# Minibinder variants against Nostoc UreE

Target, the urease accessory protein UreE from Nostoc sp.: MLTLTQLVTPNPDVAITLTLFLTAEERCRSRHRFETEDGQVVFLRLPRGTLLQDGDILQDETNGNLIRIAAKPEPVLTAVAQTQLLLMRAAYHLGNRHVPVEITPTYLRLSPDTVLRTMLEHMGLEITAEILPFQPELGAYGHHHPH

Starting 74-residue minibinder: GPLTEGDKERIRKMIEALRSMSKPAVDIKESIRELADDGVLSEKQYKRLKEAVKELETAITEVHFQLEIMLGLV

Computed backbone of the complex, before any changes:
Amino acid sequence: MLTLTQLVTPNPDVAITLTLFLTAEERCRSRHRFETEDGQVVFLRLPRGTLLQDGDILQDETNGNLIRIAAKPEPVLTAVAQTQLLLMRAAYHLGNRHVPVEITPTYLRLSPDTVLRTMLEHMGLEITAEILPFQPELGAYGHHHPH
Amino acid sequence: GPLTEGDKERIRKMIEALRSMSKPAVDIKESIRELADDGVLSEKQYKRLKEAVKELETAITEVHFQLEIMLGLV
């Protein structure tokens, strides 16, 4: 049983004990109990509002073991467009609705939502349902991660 | 029939109202998560409330989308 209480600066000289795979929503649960696939129980006891990201390193309070956070593949919609302008317009409309969105030069990614899918298709984007890591943009005002 | 300028102005006011509802919905969703993390809500209660807020967000998004279609904004 591990209780993870702090984010630490990565140190390549110290081995990672365990990788904890968490979805985007799970990475928002700063005080929660998780169980790994092999039955290891992990408790997060982080400051309220901590948002975890892929690659973050957490330290166990008892033995100082280092646990790496990884983005767990999860259901997503990937949106692509014929032009970058259309992709930027889609991001604008998603932002107006406060939709968590992963933004890249070549695609947008969001959690499955039938209304949003219909809207994006109406605008001319191509939408694919996939199982992939999801790393939405952190809002400028909602960023609580200490890095 | 075509929308009058008065019709368009009424629709724009509706869109602004919907836009102003989005942040409070997000704030409520974050507060529910904090209550669950603090042990005030069980995980079952958390899941039920989270689902209800998602339904609210979906409804807001649908009305917003349809009004934007009417104005040719999407």
């Amino acid at each position: 049983m591990l209780t993870l209480t702090q984010l630490v600066t990565p140190n390549p000289d110290v081995a990672i004990t365990l990788t904890l795979f968490l979805t985007a929503e799970e990475r928002c649960r700063s005080r929660h109990r998780f169980e790994t696939e092999d039955g290891q129980v992990v408790f997060l006891r982080l400051p309220r509002g901590t948002l975890l990201q892929d690659g973050d390193i957490l330290q166990d309070e008892t033995n100082g073991n280092l646990i790496r956070i990884a983005a767990k593949p999860e259901p997503v919609l990937t949106a692509v467009a014929q032009t970058q302008l259309l992709l930027m317009r889609a991001a604008y409309h998603l932002g107006n609705r406060h939709v968590p969105v992963e933004i890249t030069p070549t695609y947008l990614r969001l959690s499955p939502d039938t209304v949003l899918r219909t809207m994006l298709e109406h605008m001319g984007l191509e939408i694919t349902a996939e199982i992939l890591p999801f790393q939405p943009e952190l809002g400028a005002y909602g960023h609580h991660h200490p890095h | 029939g075509p929308l009058t300028e008065g019709d368009k102005e009424r629709i724009r006011k509706m869109i602004e109202a919907l836009r102003s509802m989005s942040k409070p919905a997000v704030d409520i969703k974050e507060s529910i998560r904090e209550l669950a993390d603090d042990g005030v809500l069980s995980e079952k209660q958390y899941k039920r409330l989270k689902e209800a807020v998602k339904e609210l967000e979906t409804a807001i998004t649908e009305v917003h989308f349809q009004l934007e279609i009417m104005l040719g904004l999407v």

On the target, the site runs from a charged patch (E25, R29, R31, H32, R48), past H93, N96, R97 and H98, to D113 and a partly nonpolar helix (V115, L116, T118, M119, H122). The binder meets it with two helices and its C-terminal loop. All structures and binding effects here are predictions from evaluating computer-modelled interfaces, not measurements. Below, residues belong to the binder unless identified as the target's.

## Helix 2 along the target's helices

The first candidate is T58V + E68K. T58 rests against target V115, and E68 forms a salt bridge with target R97. The result is a large predicted loss, and the binder can no longer be placed reliably. Putting lysine opposite arginine probably turns attraction into repulsion, though removing the threonine hydroxyl may also matter. The starting design stays.

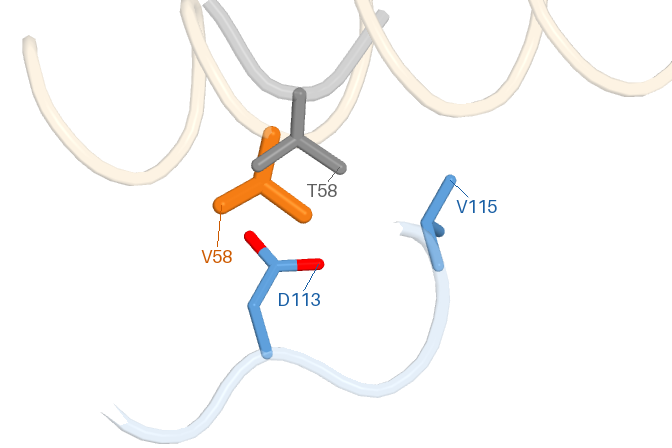
T58V near target D113 and V115, with the old side chain gray, the new one orange and target residues blue. Each close-up shows one of several predicted models, with close polar atoms joined by dashes; some don't hold up in repeat predictions, and the text doesn't count them.

Next is K50M + F65D. K50 pairs with target E25, while F65 lies across target T118, M119 and H122. The modelled interaction gets stronger, making this the best design so far. M50 only grazes target E25, which now pairs with binder R33. D65 touches target M119 and forms a salt bridge with target R97. The new charge pairs may outweigh those lost, including K54 with target D113, but neither substitution can be credited alone.

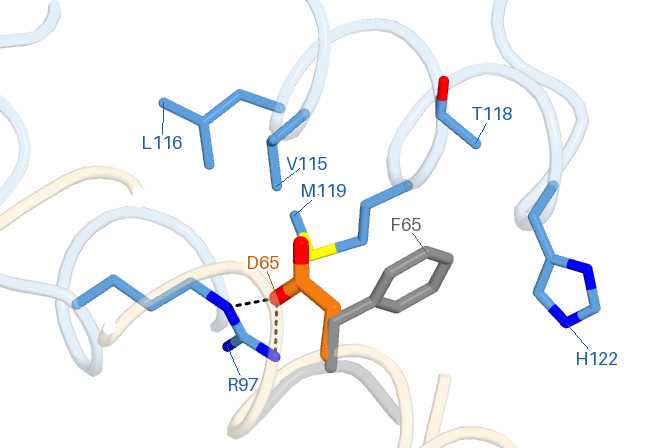
F65D among target R97, V115, L116, T118, M119 and H122.

T61N + D65F changes a threonine touching target R97, V115 and L116, and the aspartate just paired with target R97. A predicted gain follows, and both substitutions carry forward alongside M50. N61 contacts target R97 and L116, F65 again covers target T118, M119 and H122, and T58 gains a hydrogen bond to target D113. Covering the helix with an aromatic ring plausibly helps, although its share cannot be separated from the asparagine's.

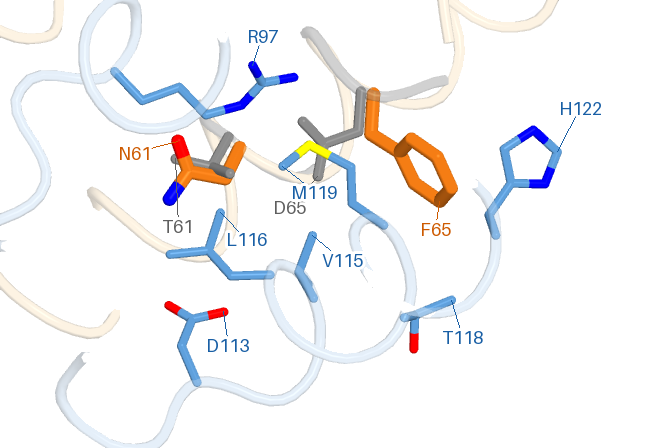
T61N + D65F with target R97, D113, V115, L116, T118, M119 and H122.

In H64E + V74I, the original histidine leans on target R97, and the terminal valine sits against target H93, H122 and M123. Predicted binding is about the same, so neither is kept. E64 adds a salt bridge to target R97, and I74 also reaches target M119. That arginine already pairs with binder E68, so another acid may add little.

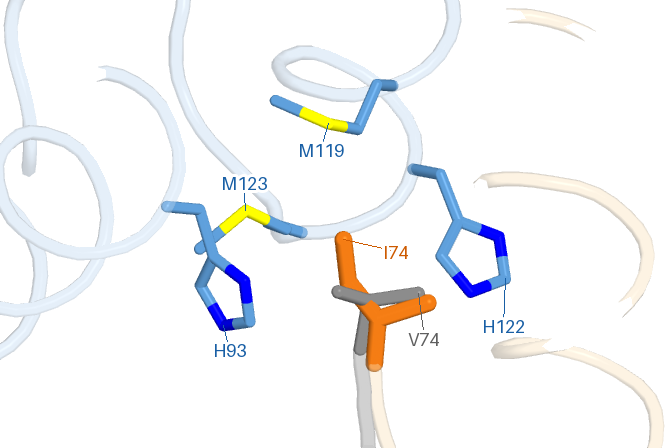
V74I beside target H93, M119, H122 and M123.

## Around target R29 and R97

E43T + E68L replaces two acids on helix 2. E43 pairs with target R29 and hydrogen-bonds to target H32, while E68 pairs with target R97. The modelled interaction gets weaker, and the candidate is dropped. T43 has no lasting contact, L68 merely brushes target H93 and R97, and Y46 comes away from target R29. Leaving these arginines with fewer acidic partners is the likely cost, with each substitution's share unknown.

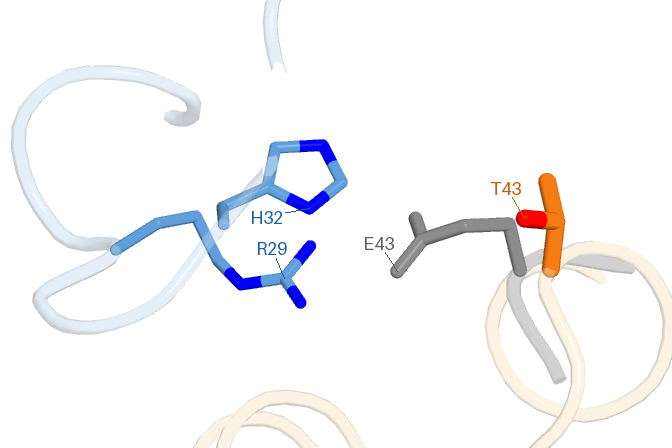
E43T opposite target R29 and H32.

On helix 1, R19M + R33V exchanges an arginine that skims target Y92 and N96 and another lying against target C28 and R29. The predicted loss is large, and both are discarded. No dependable bound arrangement emerges, and the modest original contacts do not explain so steep a drop.

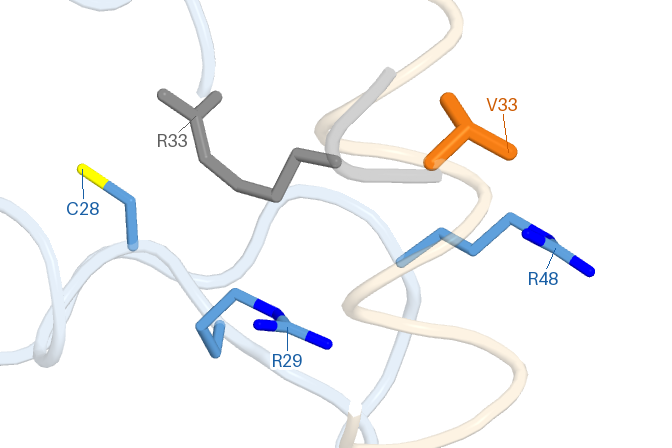
R33V, overlaid on the earlier design's pose, with target C28, R29 and R48.

## Helix 2 near target R97, V115 and H122

I69L alters a side chain resting on target H122. The prediction is essentially unchanged, and I69 stays. Leucine makes the same contact, suggesting that the branching of this nonpolar side chain matters little.

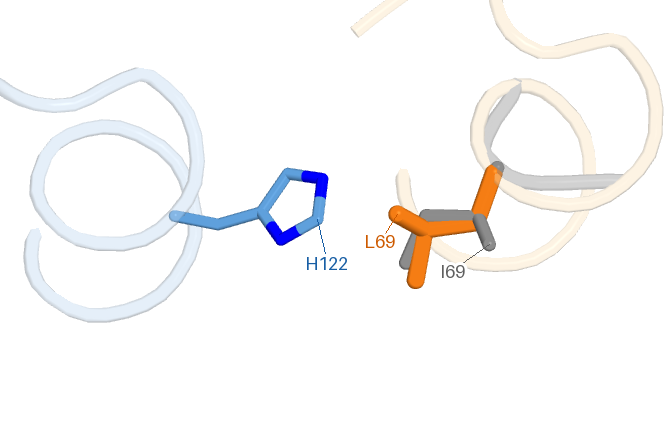
I69L next to target H122.

K54Y + H64Y introduces tyrosines where K54 has no persistent target contact and H64 touches target R97. The modelled interaction holds level, and neither is adopted. Y54 finds no partner, while Y64 lies against the same arginine, apparently one ring standing in for another.

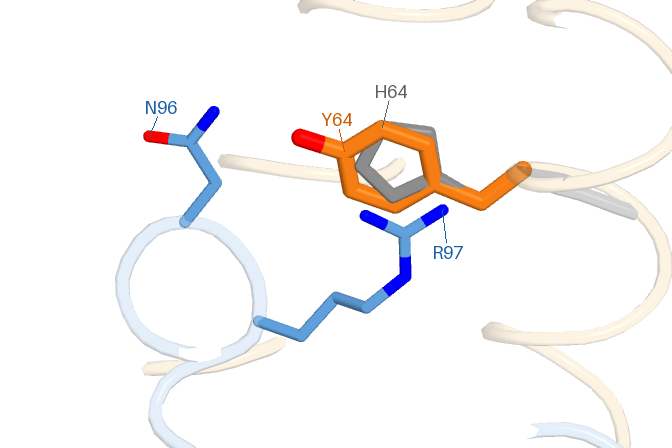
H64Y near target N96 and R97.

D7E + H64M combines a helix 1 position away from the interface with the histidine beside target R97. There is no clear predicted gain or loss, so the best design so far stands. E7 stays out of contact and M64 still meets the arginine, which implies that this contact needs no ring.

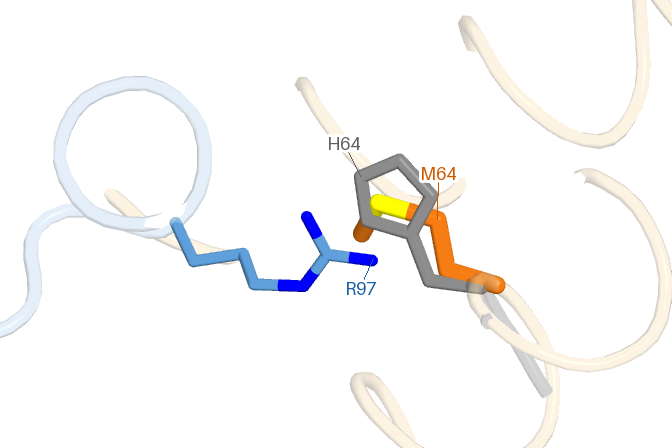
H64M beside target R97.

With E43T + F65W, the candidate replaces the acid engaging target R29 and H32 and enlarges the ring over target T118, M119 and H122. It brings a predicted loss and is set aside. W65 covers the same residues, but T43 disengages and V74 loses its hold on target H93 and H122. E43T has now appeared in two weaker predictions, which points to the glutamate without isolating it. Tryptophan may also crowd the binder's tail.

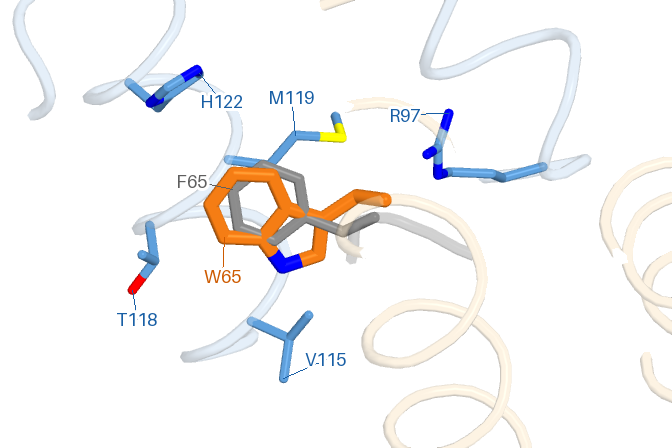
F65W among target R97, V115, T118, M119 and H122.

E62M removes the charge from a residue touching target V115. Predicted binding hardly moves, and E62 remains. Methionine keeps the contact, which probably depends on the side chain's carbon atoms more than on its tip.

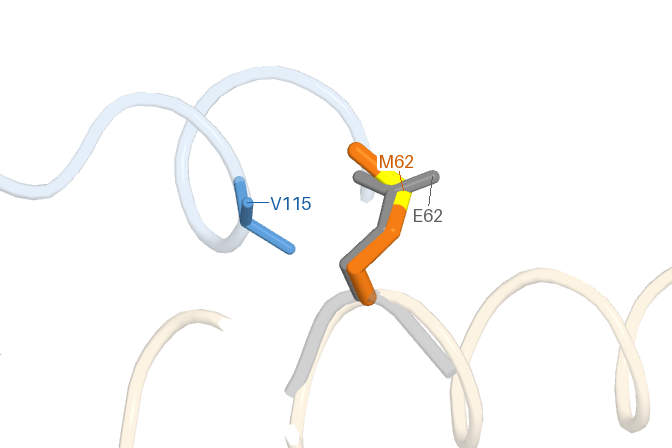
E62M alongside target V115.

H64M + I69L revisits the contacts with target R97 and H122, respectively. Together they leave the modelled interaction about as strong as before and are not retained. Each keeps its partner, consistent with both positions tolerating some variation.

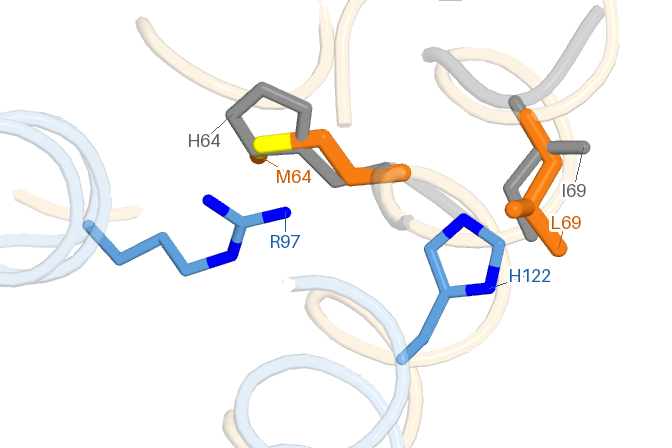
H64M + I69L with target R97 and H122.

## Helix 1 and the middle of helix 2

P24A replaces a helix 1 proline that has no stable contact with the target. The modelled interaction strengthens, and this becomes the best design so far. A24 makes no steady contact either. Elsewhere, N61 gains a hydrogen bond to target D113 and trades target R97 for V115, while T58 settles against target D113. S22 loosens from target H98, as does I69 from target H122. Proline lacks the backbone NH needed for helical hydrogen bonding, so alanine may make the helix more regular and adjust how the binder sits.

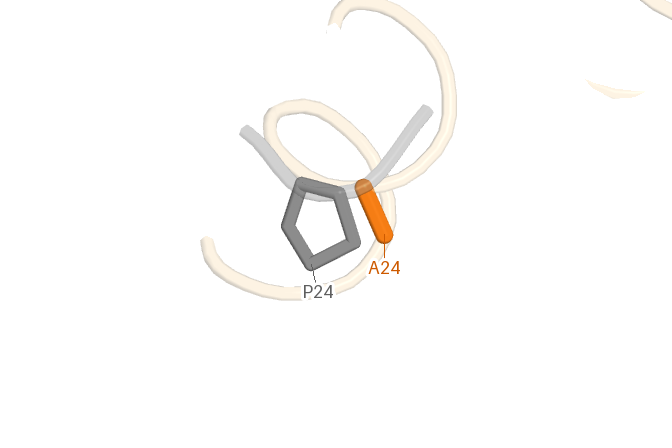
P24A, with no target residue close enough to be drawn.

In D27N + R33V, D27 has no regular target partner, whereas R33 now pairs with target E25 and touches target C28 and R29. The prediction is level, and neither substitution is kept. V33 retains only target R29, but K54 takes over the salt bridge to target E25, perhaps compensating. Valine is thus tolerated in this setting, so the large predicted loss with R19M + R33V cannot simply be assigned to it.

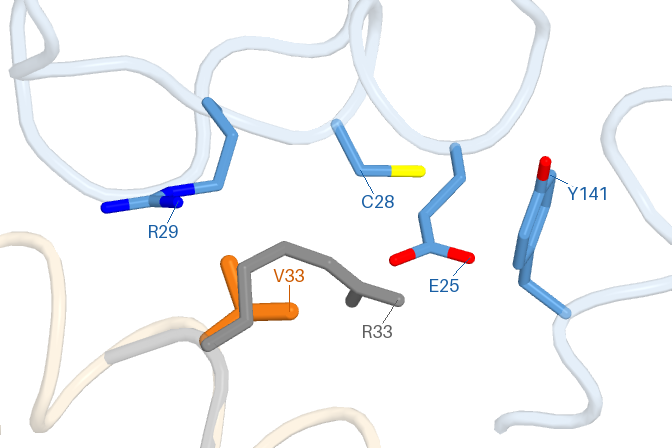
R33V with target E25, C28, R29 and Y141.

M50K + N61R changes a methionine that scarcely reaches target E25 and the asparagine contacting target D113, V115 and L116. Modelled strength is much the same, so M50 and N61 stay. K50 pairs with target E25, and R61 pairs with target D113 while keeping the nonpolar contacts. Meanwhile, R33 loses its salt bridge and T58 its packing against target D113, so the new interactions seem to replace existing ones.

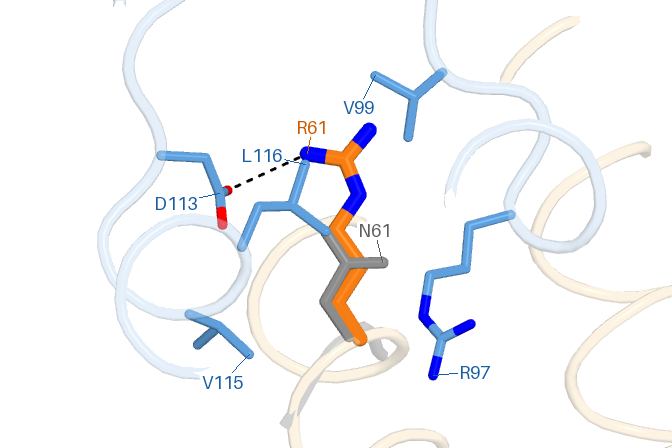
N61R among target R97, V99, D113, V115 and L116.

R19I + I69L concerns marginal contacts: R19 with target Y92, N96 and H98, and I69 with target H122. No appreciable predicted change results, and the pair is left behind. I19 only skims target N96 and H98, while L69 fits more closely against target H122, apparently to little effect.

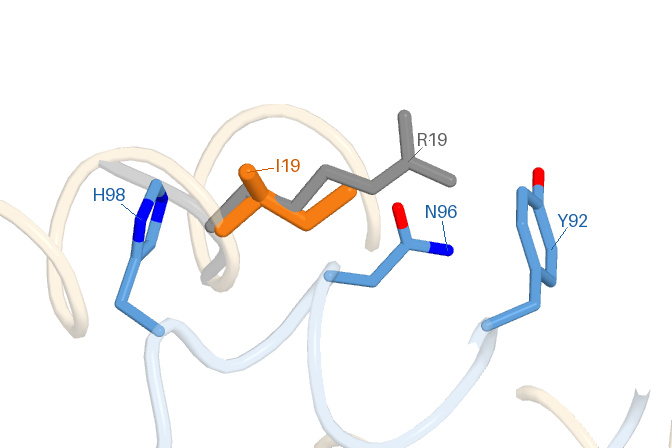
R19I near target Y92, N96 and H98.

D38L + N61R swaps the acid paired with target R48 and the asparagine hydrogen-bonded to target D113. The modelled interaction is comparable, and neither carries forward. L38 loses contact, R61 pairs with target D113, and K54 replaces R33 as the partner of target E25. D37 also loses its hydrogen bond to the backbone of target R31. Gains and losses may cancel, or the D38 salt bridge may contribute little.

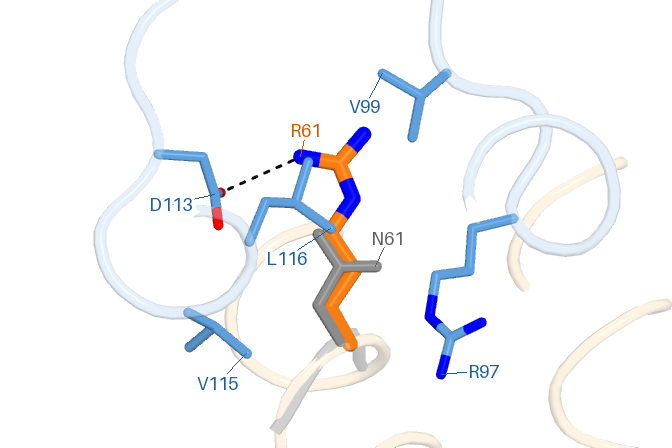
N61R shown with target R97, V99, D113, V115 and L116.

K23L makes the residue against target H98 nonpolar. Predicted binding stays where it is, and K23 is retained. Leucine preserves the contact, and R19 adds a hydrogen bond to target N96. The lysine's charge appears unnecessary here.

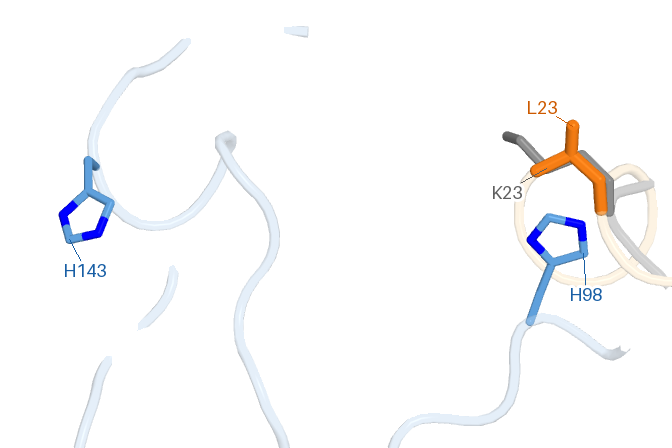
K23L beside target H98 and H143.

R19H + H64S replaces the arginine grazing target Y92, N96 and H98 and the histidine resting on target N96 and R97. The candidate roughly ties in the prediction and is not taken up. H19 lies against target N96, S64 hydrogen-bonds to target R97, and I69 returns to target H122, while R33 loses its salt bridge to target E25. These exchanges may offset one another.

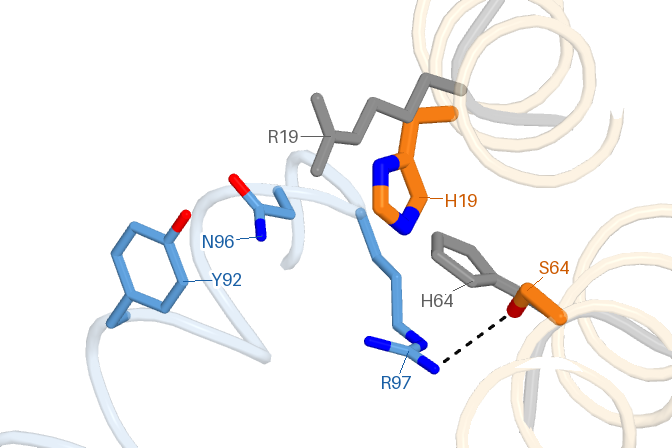
R19H + H64S with target Y92, N96 and R97.

## The whole interface

The best design overall carries P24A + K50M + T61N and shows a large predicted gain over the start, with a confidently modelled interface.

Its sequence: GPLTEGDKERIRKMIEALRSMSKAAVDIKESIRELADDGVLSEKQYKRLMEAVKELETAINEVHFQLEIMLGLV

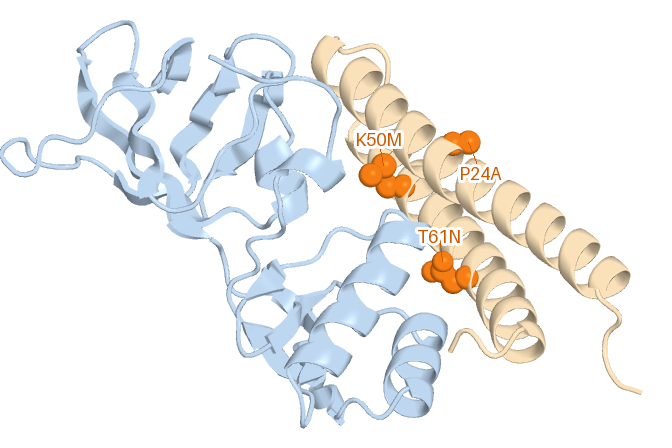
The final complex, with the target pale blue, the binder pale orange and side chains that differ from the start as orange spheres.

The predictions favor acids facing target R29 and R97, supplied by E43 and E68. D37 and Y46 also form polar contacts with the charged patch, though no candidate tests them. Along the target's partly nonpolar helix, the favored design places polar T58 and N61 by target D113, F65 over target T118, M119 and H122, and a nonpolar V74 by target H93 and M123. Aspartate at 65 also appears in a predicted gain, so a ring is not the only option there. Within helix 1, alanine is favored over proline at 24, the only predicted gain traced to a single substitution.

Positions 23, 62, 64 and 69 accept the alternatives tried, and extra salt bridges do not reliably strengthen the modelled interaction. The predictions argue against removing E43, removing or reversing the charge at 68, and combining R19M + R33V. T58V and F65W also call for caution, although all of these warnings rest on paired substitutions.